How a nanobody meets a PadR-family regulator: a walk through its interface

Our target is a DNA-binding PadR family transcriptional regulator from Microbacteriaceae, and the chain shown may be only one domain of it. The binder is a nanobody of 115 residues. Both chains are numbered sequentially from their first residue, so the nanobody numbers follow no antibody scheme.

Target sequence: MANKEMREPTFMVLAALANGPKHGYALIKEADELSHGRVQLKVGTLYAALERLQTEGLVAISGEEIVDGRRRRYFCILEEGSSQLEAEITRMEQYAREARLRIRPAIAFTMLAPARGLAH

Starting nanobody: QVQLQESGGGLVQAGGSLRLSCAASGSTSHPFGRTWYRQAPGKQREWVATMVLPFFENYASSVEGRFTLSRDNAKNTVYLQMNSLKPEDTAVYYCNLTPKEDQYWGQGTQVTVSS

Structure prediction before any mutation:
Amino acid sequence: MANKEMREPTFMVLAALANGPKHGYALIKEADELSHGRVQLKVGTLYAALERLQTEGLVAISGEEIVDGRRRRYFCILEEGSSQLEAEITRMEQYAREARLRIRPAIAFTMLAPARGLAH
Amino acid sequence: QVQLQESGGGLVQAGGSLRLSCAASGSTSHPFGRTWYRQAPGKQREWVATMVLPFFENYASSVEGRFTLSRDNAKNTVYLQMNSLKPEDTAVYYCNLTPKEDQYWGQGTQVTVSS
Repeated sequence: MANKEMREPTFMVLAALANGPKHGYALIKEADELSHGRVQLKVGTLYAALERLQTEGLVAISGEEIVDGRRRRYFCILEEGSSQLEAEITRMEQYAREARLRIRPAIAFTMLAPARGLAH
Repeated sequence: QVQLQESGGGLVQAGGSLRLSCAASGSTSHPFGRTWYRQAPGKQREWVATMVLPFFENYASSVEGRFTLSRDNAKNTVYLQMNSLKPEDTAVYYCNLTPKEDQYWGQGTQVTVSS
């Protein structure tokens, strides 16, 4: 089983596709919204990530049409992509839980303070 | 290798309905998604609808609301239900796998919608 690190842009692309097919502009917008502005994908970076995800069998092209003279290509998450996204979510939740226990052991059973500021 | 066969085309009056079939055969126990395309005379082939297993469907804007994908896993077949047909839906309809493995096209199935 490969123990791959999932980078934040990849995570956001998969998360944006988790509820249905989207075209590239919608993916950039969704990644921005989901990350509260932390992930602002450039077009080149987005399509490089999508090409890699297609090669890995995690996403696929799910349609293409011309809208207002411009090509609009849709992408969808595949079953393996959903599975890897879920595994990453589980890992992140576990790491967050463990870190909070070490920061505030006495508070962990009553209330946790929200994370603040820039993540390192 | 998976082989695909389109069927179900015909002549129908505007406003009518047809159901196309995309049957798969070959050595696999795993179902595949399907993508429908169409090509009218003198025009380029265009995307119509995609089924991505297990959950997602996507439709070209010209057919959304009128065309519906469905499947029968026992027959390894995906259907395209076409309602409220218009003369501009006249084309040869083609089916391919999702995700696409090969770039070949079958004979397709002719749909003709008269005024």

Everything here, structures and outcomes alike, is computed by a structural model and not measured; the effects are likely, but unverified.

Let us look at how the starting design sits. Its second binding loop, CDR2, does most of the work. Binder Phe56 rests against the target's Asn19, Gly20, Pro21 and Ile77, where a loop meets a strand. Beside it, binder Asn58 leans on Pro21, and Val52 covers Cys76. The side chain of binder Thr50 hydrogen-bonds to the backbone of target Ser62. From the framework, Trp47 lies across Ser62, Gly63, Glu64, Glu65 and Tyr74, while Ser61 hydrogen-bonds to Glu65 through both its backbone and its side chain. CDR3 adds Pro99, which sits against Leu78. We now change this design step by step, always comparing with the running best.

Step one is V52A + F56H + N58E, all in CDR2. It ranks far lower, so the starting design remains the running best. The original side chains cover Cys76, the Asn19 to Pro21 loop with Ile77, and Pro21. With the changes, the model finds no reliable placement, so there are no new contacts to compare. One plausible reason is that the set trades nonpolar surface for smaller or more polar groups, though the three changes cannot be separated.

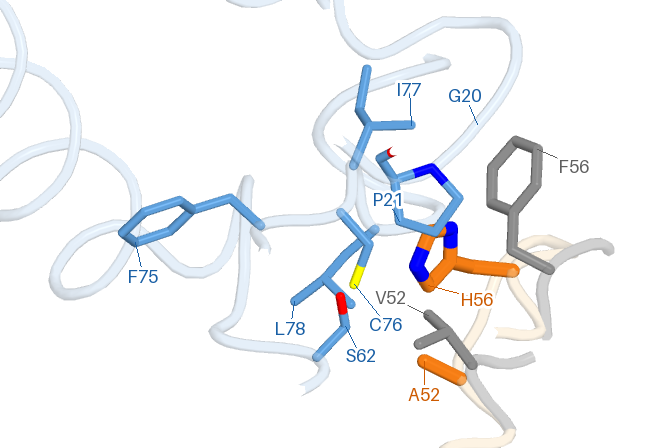
F56H + V52A, laid onto the earlier design's pose, with the old side chains in gray, the new ones in orange and target residues including Gly20, Pro21, Cys76 and Ile77 in blue. In every panel, a dashed line is a polar contact in that particular model; the discussion ignores those that don't recur across predictions.

Step two is P54Y + F56W + P99Y. It comes out behind in the prediction, and the running best is unchanged. Before, Pro54 only grazes target Glu79, Phe56 fills its place by Asn19, Gly20, Pro21 and Ile77, and Pro99 meets Leu78. Afterward the placement is uncertain. Three larger aromatic side chains arrive together, so crowding is possible, but we cannot say which one matters.

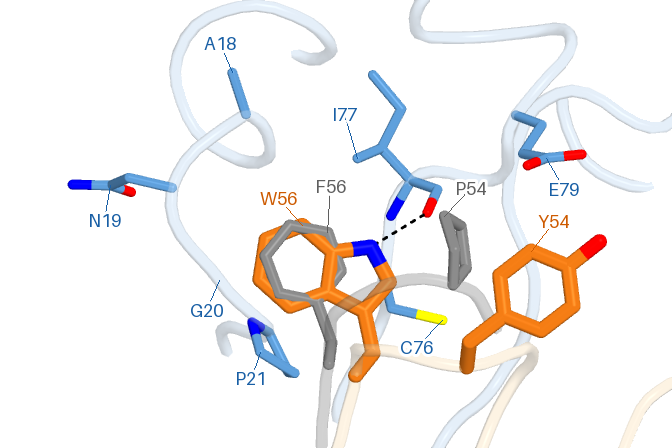
F56W + P54Y, drawn with target residues including Asn19, Gly20, Pro21, Ile77 and Glu79.

Step three is P31R, a single change in CDR1. It is computed to be favorable, and Arg31 is carried forward in the new running best. Neither the old proline nor the new arginine holds a steady contact with the target, so the contacts do not explain the gain. Arginine does bring a positive charge, which may suit a target face that carries several glutamates.

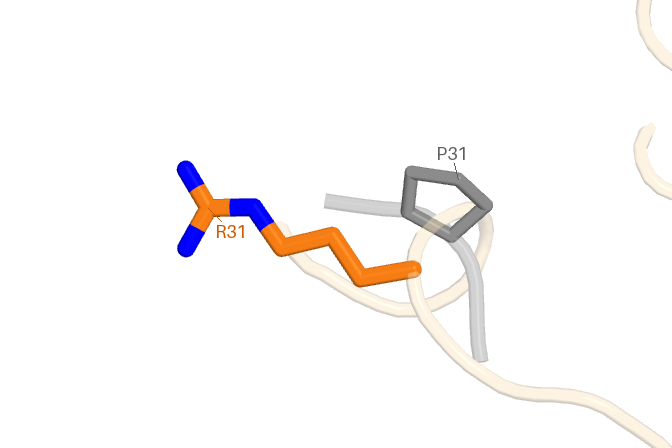
P31R, with no target residue close enough to be drawn.

Step four is T50N + T98S, one change in CDR2 and one in CDR3. It is computed to be strongly unfavorable, and the running best stays put. Thr50 had been touching Ser62 and hydrogen-bonding to its backbone; Thr98 had no steady contact. The model no longer settles on a trustworthy arrangement. Asparagine is polar too, but larger than threonine, so its size may be the difficulty at position 50. The pairing leaves that open.

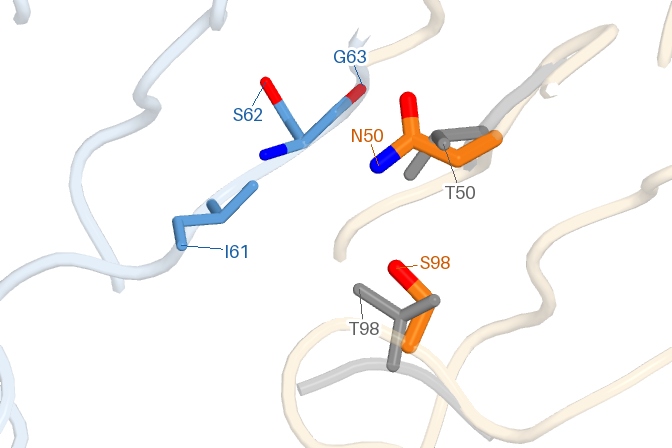
T50N + T98S, laid onto the earlier design's pose, with target residues Ile61, Ser62 and Gly63.

Step five is F56L, on its own. It ranks far lower than the running best, which does not change. This is an informative result, because nothing else is altered. Phe56 touches Asn19, Gly20, Pro21 and Ile77; Leu56 keeps only Asn19. Leucine is nonpolar but has no aromatic ring, and the loss of that broad, flat surface is the likely reason.

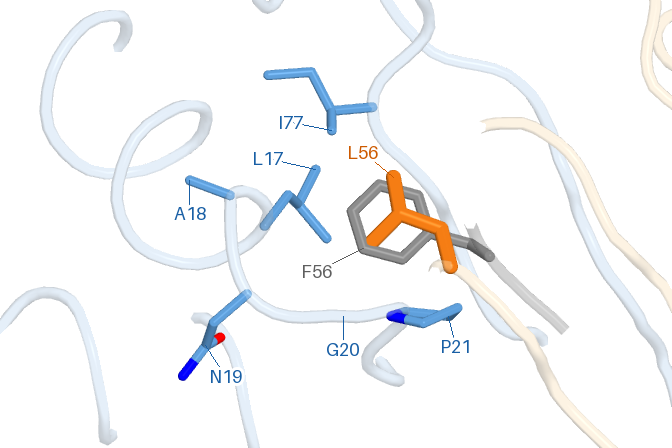
F56L, drawn with target residues including Asn19, Gly20, Pro21 and Ile77.

Step six is T50N + N58D + P99Y. In the prediction it comes out far behind, and nothing is carried forward. Thr50 had its bond to the Ser62 backbone, Asn58 sat against Pro21 and Tyr74, and Pro99 met Ala60 and Leu78. No dependable pose replaces these. Aspartate adds a negative charge on a face that already holds Glu64 and Glu65, which may hurt, but three changes share the result.

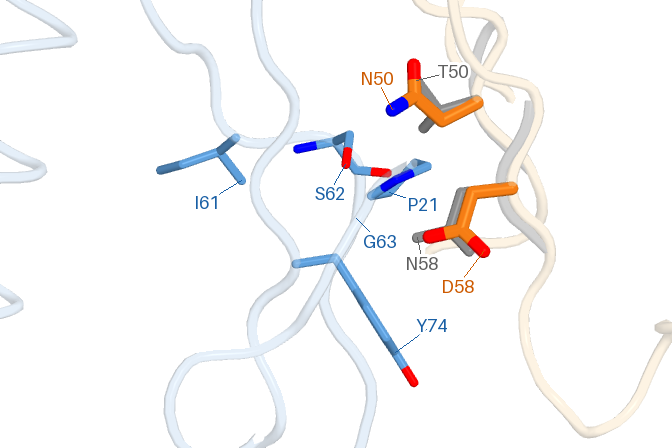
N58D + T50N, laid onto the earlier design's pose, with target residues including Pro21, Ser62, Gly63 and Tyr74.

Step seven is G33V, a single change in CDR1. It ranks about level with the running best and is not kept. Gly33 had no steady contact, and Val33 just reaches Leu78. Elsewhere, the side chain of Trp47 gains a hydrogen bond to the backbone of Ser62, while Phe56 lets go of Ile77. The gain and the loss may roughly cancel.

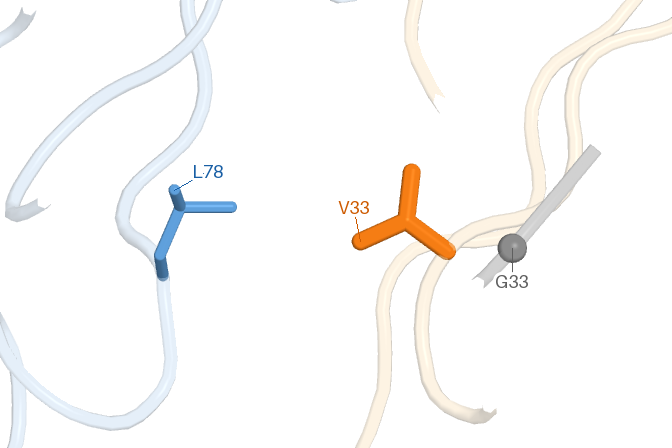
G33V, drawn with target residue Leu78.

Step eight is G33V + P54G + F56Y. It comes out ahead in the prediction, and all three changes join Arg31 in the running best. Val33 lightly meets Cys76 and Leu78, and position 54 has no steady contact before or after. Tyr56 stays on Asn19 and Gly20 but gives up Pro21 and Ile77. Trp47 exchanges its packing against Ser62 for a side-chain hydrogen bond to that residue's backbone, and Asn58 gains a hydrogen bond to Ser62. The added polar contacts may outweigh the lost nonpolar ones. G33V alone was neutral, but P54G and F56Y remain unseparated.

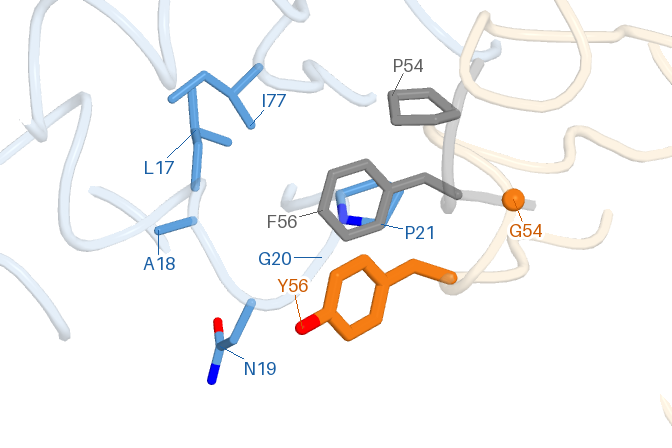
F56Y + P54G, drawn with target residues including Asn19, Gly20, Pro21 and Ile77.

Step nine is V52A + N58L. It is computed to be unfavorable, so the running best keeps Val52 and Asn58. Valine covers both Pro21 and Cys76, whereas the smaller alanine holds only Cys76. Leu58 still rests on Pro21 and Tyr74 but loses the hydrogen bond to Ser62, which a leucine side chain cannot make. Either loss could contribute.

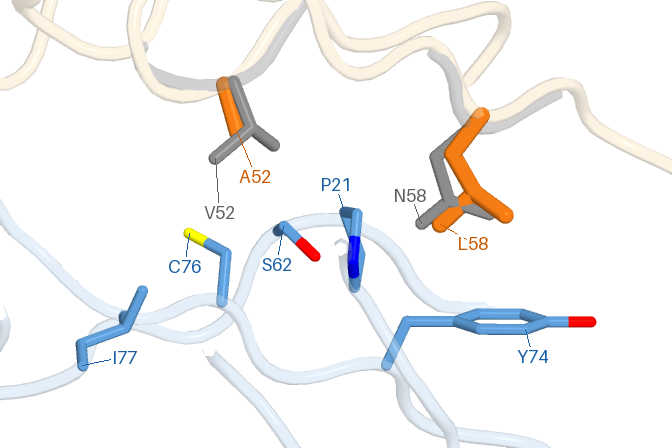
N58L + V52A, drawn with target residues including Pro21, Ser62, Tyr74 and Cys76.

Step ten is Y56R + T98P. It ranks far lower, and the running best stands. Tyr56 had been sitting on Asn19 and Gly20, and Thr98 had been skimming Ala60 and Ile61. The changed design has no pose the model can trust. Arginine is long and charged and lacks an aromatic ring, so it may be a poor replacement for tyrosine, although T98P could also be responsible.

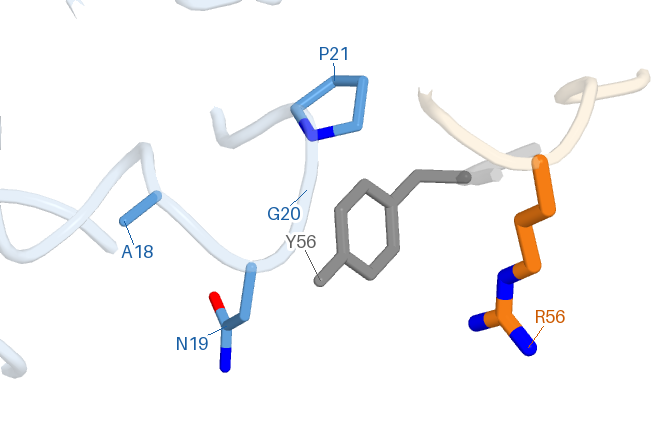
Y56R, drawn with target residues Ala18, Asn19, Gly20 and Pro21.

Step eleven is T35Y + T50H + Y56Q. This set falls far behind in the prediction and is dropped. It alters a slight touch on Ser62 from Thr35, the Thr50 bond to the Ser62 backbone, and the Tyr56 contacts with Asn19 and Gly20. The new placement is unreliable. Two threonines become much bulkier and an aromatic ring disappears, any of which might be to blame.

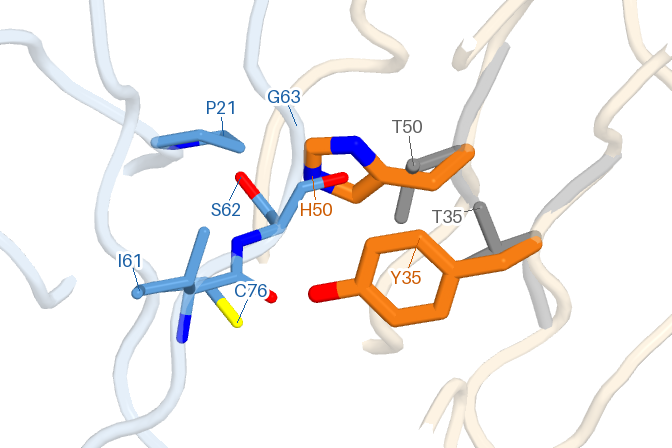
T50H + T35Y, laid onto the earlier design's pose, with target residues including Pro21, Ile61, Ser62 and Cys76.

Step twelve is T35I, alone in CDR1. It ranks lower, and Thr35 stays in the running best. Ile35 loses the faint contact with Ser62, and Asn58 loses its hydrogen bond to the same residue. Pro99 picks up Ile61 in return. The missing hydrogen bond is a reasonable suspect, since the new nonpolar contact does not seem to make up for it.

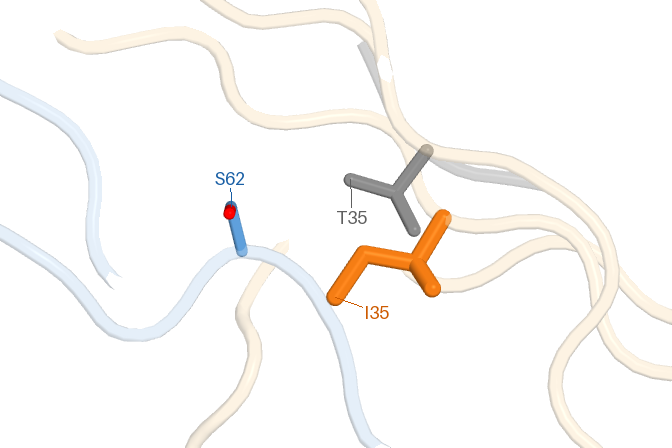
T35I, drawn with target residue Ser62.

Step thirteen is Y56L + N58L. It is computed to be highly unfavorable, and the running best is untouched. Tyr56 had held Asn19 and Gly20, while Asn58 had held Pro21 and Tyr74 and bonded to Ser62. No convincing pose comes back. Leucine offers neither an aromatic ring nor a hydrogen-bonding group, which fits the drop, but the shares of the two changes are unknown.

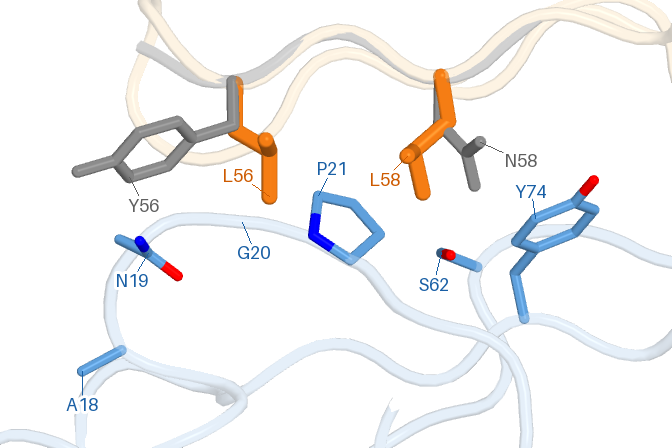
Y56L + N58L, laid onto the earlier design's pose, with target residues including Asn19, Gly20, Ser62 and Tyr74.

Step fourteen is V52A + Y56H + N58E. Again the set ranks far lower and is left behind. Here we do get a picture, with the whole binder shifted. Ala52 keeps Pro21 but not Cys76. His56 stays on Asn19 and Gly20, and its side chain hydrogen-bonds to the Asn19 backbone. Glu58 keeps Pro21 and Tyr74 but loses Ser62. So many contacts survive that they do not explain so large a drop; the added negative charge may play a part.

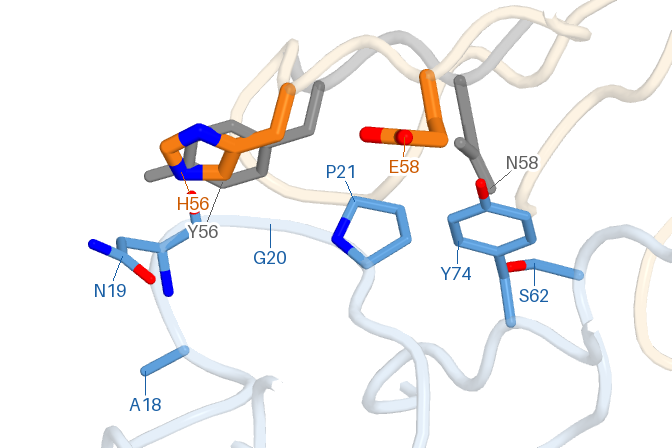
Y56H + N58E, drawn with target residues including Asn19, Gly20, Pro21, Ser62 and Tyr74.

Step fifteen is L53P, by itself in CDR2. It comes out far behind, so Leu53 remains. That leucine lies against target Leu78 and Glu79, and with proline the model cannot place the binder reliably. Proline is more rigid and has a shorter reach than leucine, so it may disturb the loop as well as the contact.

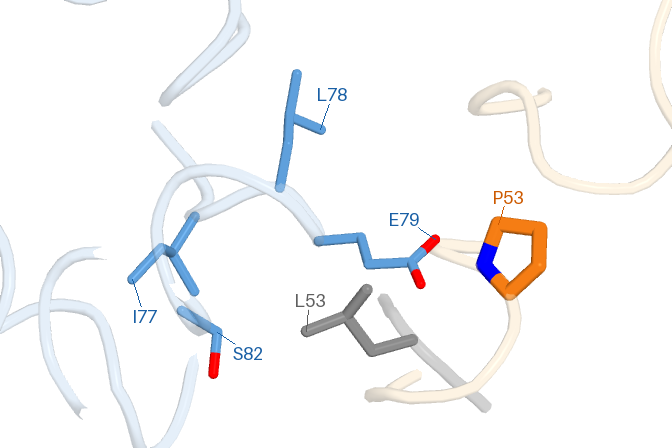
L53P, drawn with target residues Ile77, Leu78, Glu79 and Ser82.

Step sixteen is R31P + T50E + Y56L. It is computed to be far less favorable, and the running best holds. Arg31 had been near Glu79, Thr50 had bonded to the Ser62 backbone, and Tyr56 had covered Asn19 and Gly20. The resulting pose is not dependable. The set removes a positive charge and adds a negative one near target glutamates, a likely handicap, though the ring is lost as well.

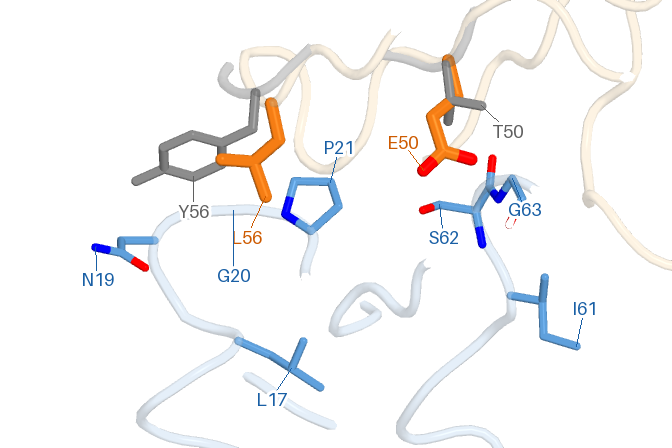
Y56L + T50E, laid onto the earlier design's pose, with target residues including Asn19, Gly20, Ser62 and Gly63.

Step seventeen is V52A + N58L + T98I. It ranks lower, and none of it is kept. Ala52 retains Pro21 but loses Cys76, and Leu58 again lacks the bond to Ser62. Ile98 settles on Ala60 and Leu78, and Leu53 adds Ile77. These extra nonpolar contacts apparently do not repay what is lost, though the three effects stay mixed.

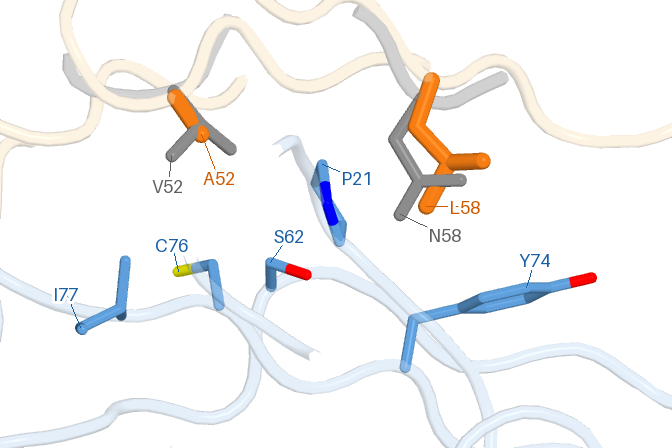
N58L + V52A, drawn with target residues including Pro21, Ser62, Tyr74 and Cys76.

Step eighteen is R31K + T35L + Y56F. The prediction puts it level with the running best, which is retained. Lys31 has no steady contact where Arg31 had a slight one with Glu79. Leu35 still brushes Ser62. Phe56 keeps Asn19 and Gly20 and adds Pro21. Charge at 31 and an aromatic ring at 56 are both preserved, which may be why little changes.

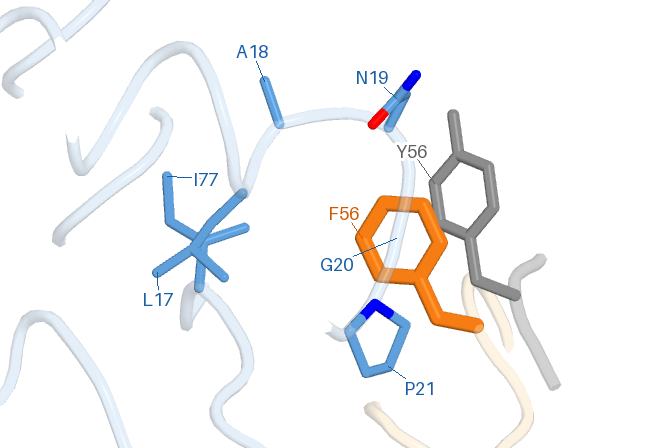
Y56F, drawn with target residues including Asn19, Gly20, Pro21 and Ile77.

Step nineteen is F55G + E101T. It is computed to be favorable, and both changes enter the running best. Position 55 has no steady contact before or after. In CDR3, Glu101 made none, while Thr101 lightly meets target Gln54 and Thr55. A small, uncharged polar residue may suit those polar neighbors better than a glutamate, but the two changes were not tested apart.

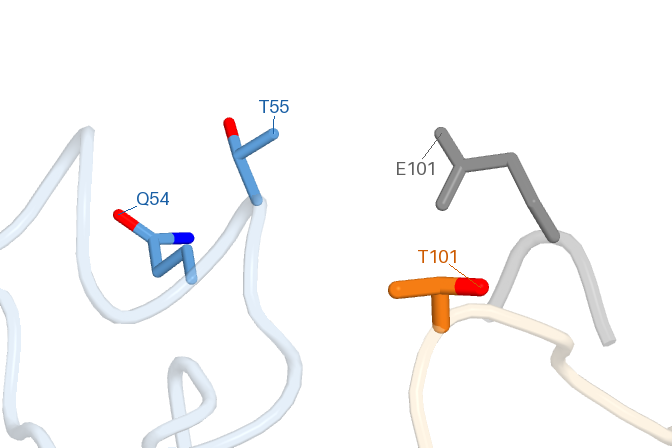
E101T, with the old binder laid onto the new pose and target residues Gln54 and Thr55.

That design is the overall best, and it is predicted to be far better than the start. It carries P31R + G33V + P54G + F55G + F56Y + E101T.

Final nanobody: QVQLQESGGGLVQAGGSLRLSCAASGSTSHRFVRTWYRQAPGKQREWVATMVLGGYENYASSVEGRFTLSRDNAKNTVYLQMNSLKPEDTAVYYCNLTPKTDQYWGQGTQVTVSS

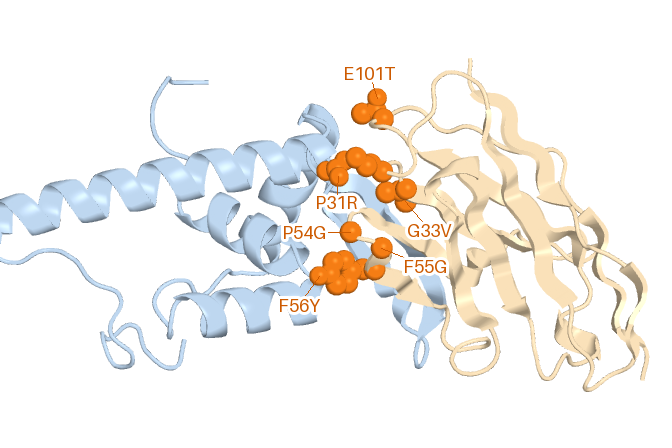
The whole final complex, with the target in pale blue, the binder in pale orange and the side chains that differ from the start as orange spheres.

In its modelled interface, Arg31 now forms a salt bridge with Glu79, and Lys100 rests on Gly57.

So what does this target want from a binder? The predictions favor an aromatic side chain at 56, against Asn19 and Gly20. Tyrosine and phenylalanine both do well there, and leucine alone is sharply worse. Tryptophan, histidine, arginine and glutamine appear only in losing groups, so an aromatic ring may not be enough by itself. At 53, keep leucine against Leu78 and Glu79, and avoid proline.

Around Ser62, the predictions favor small threonine at 50 and asparagine at 58. Larger or acidic replacements at 50, and acidic ones or leucine at 58, all sit in losing groups, though never tested alone. Valine at 52 looks worth keeping for Pro21 and Cys76; alanine there loses every time, always with company. Threonine is the safer choice at 35, where isoleucine alone does worse, although leucine is tolerated within a neutral group.

At 31, a positive charge facing Glu79 is favored: arginine helps alone, and lysine sits in a neutral group. Glycines at 54 and 55 and threonine at 101 arrive in winning groups, so their separate worth is unknown. Trp47 and Ser61 were never varied, but their steady contacts along Ser62 to Glu65 argue for leaving them alone. Above all, be wary of adding negative charge near the target's glutamates, or of giving up the Ser62 hydrogen bonds for nonpolar bulk.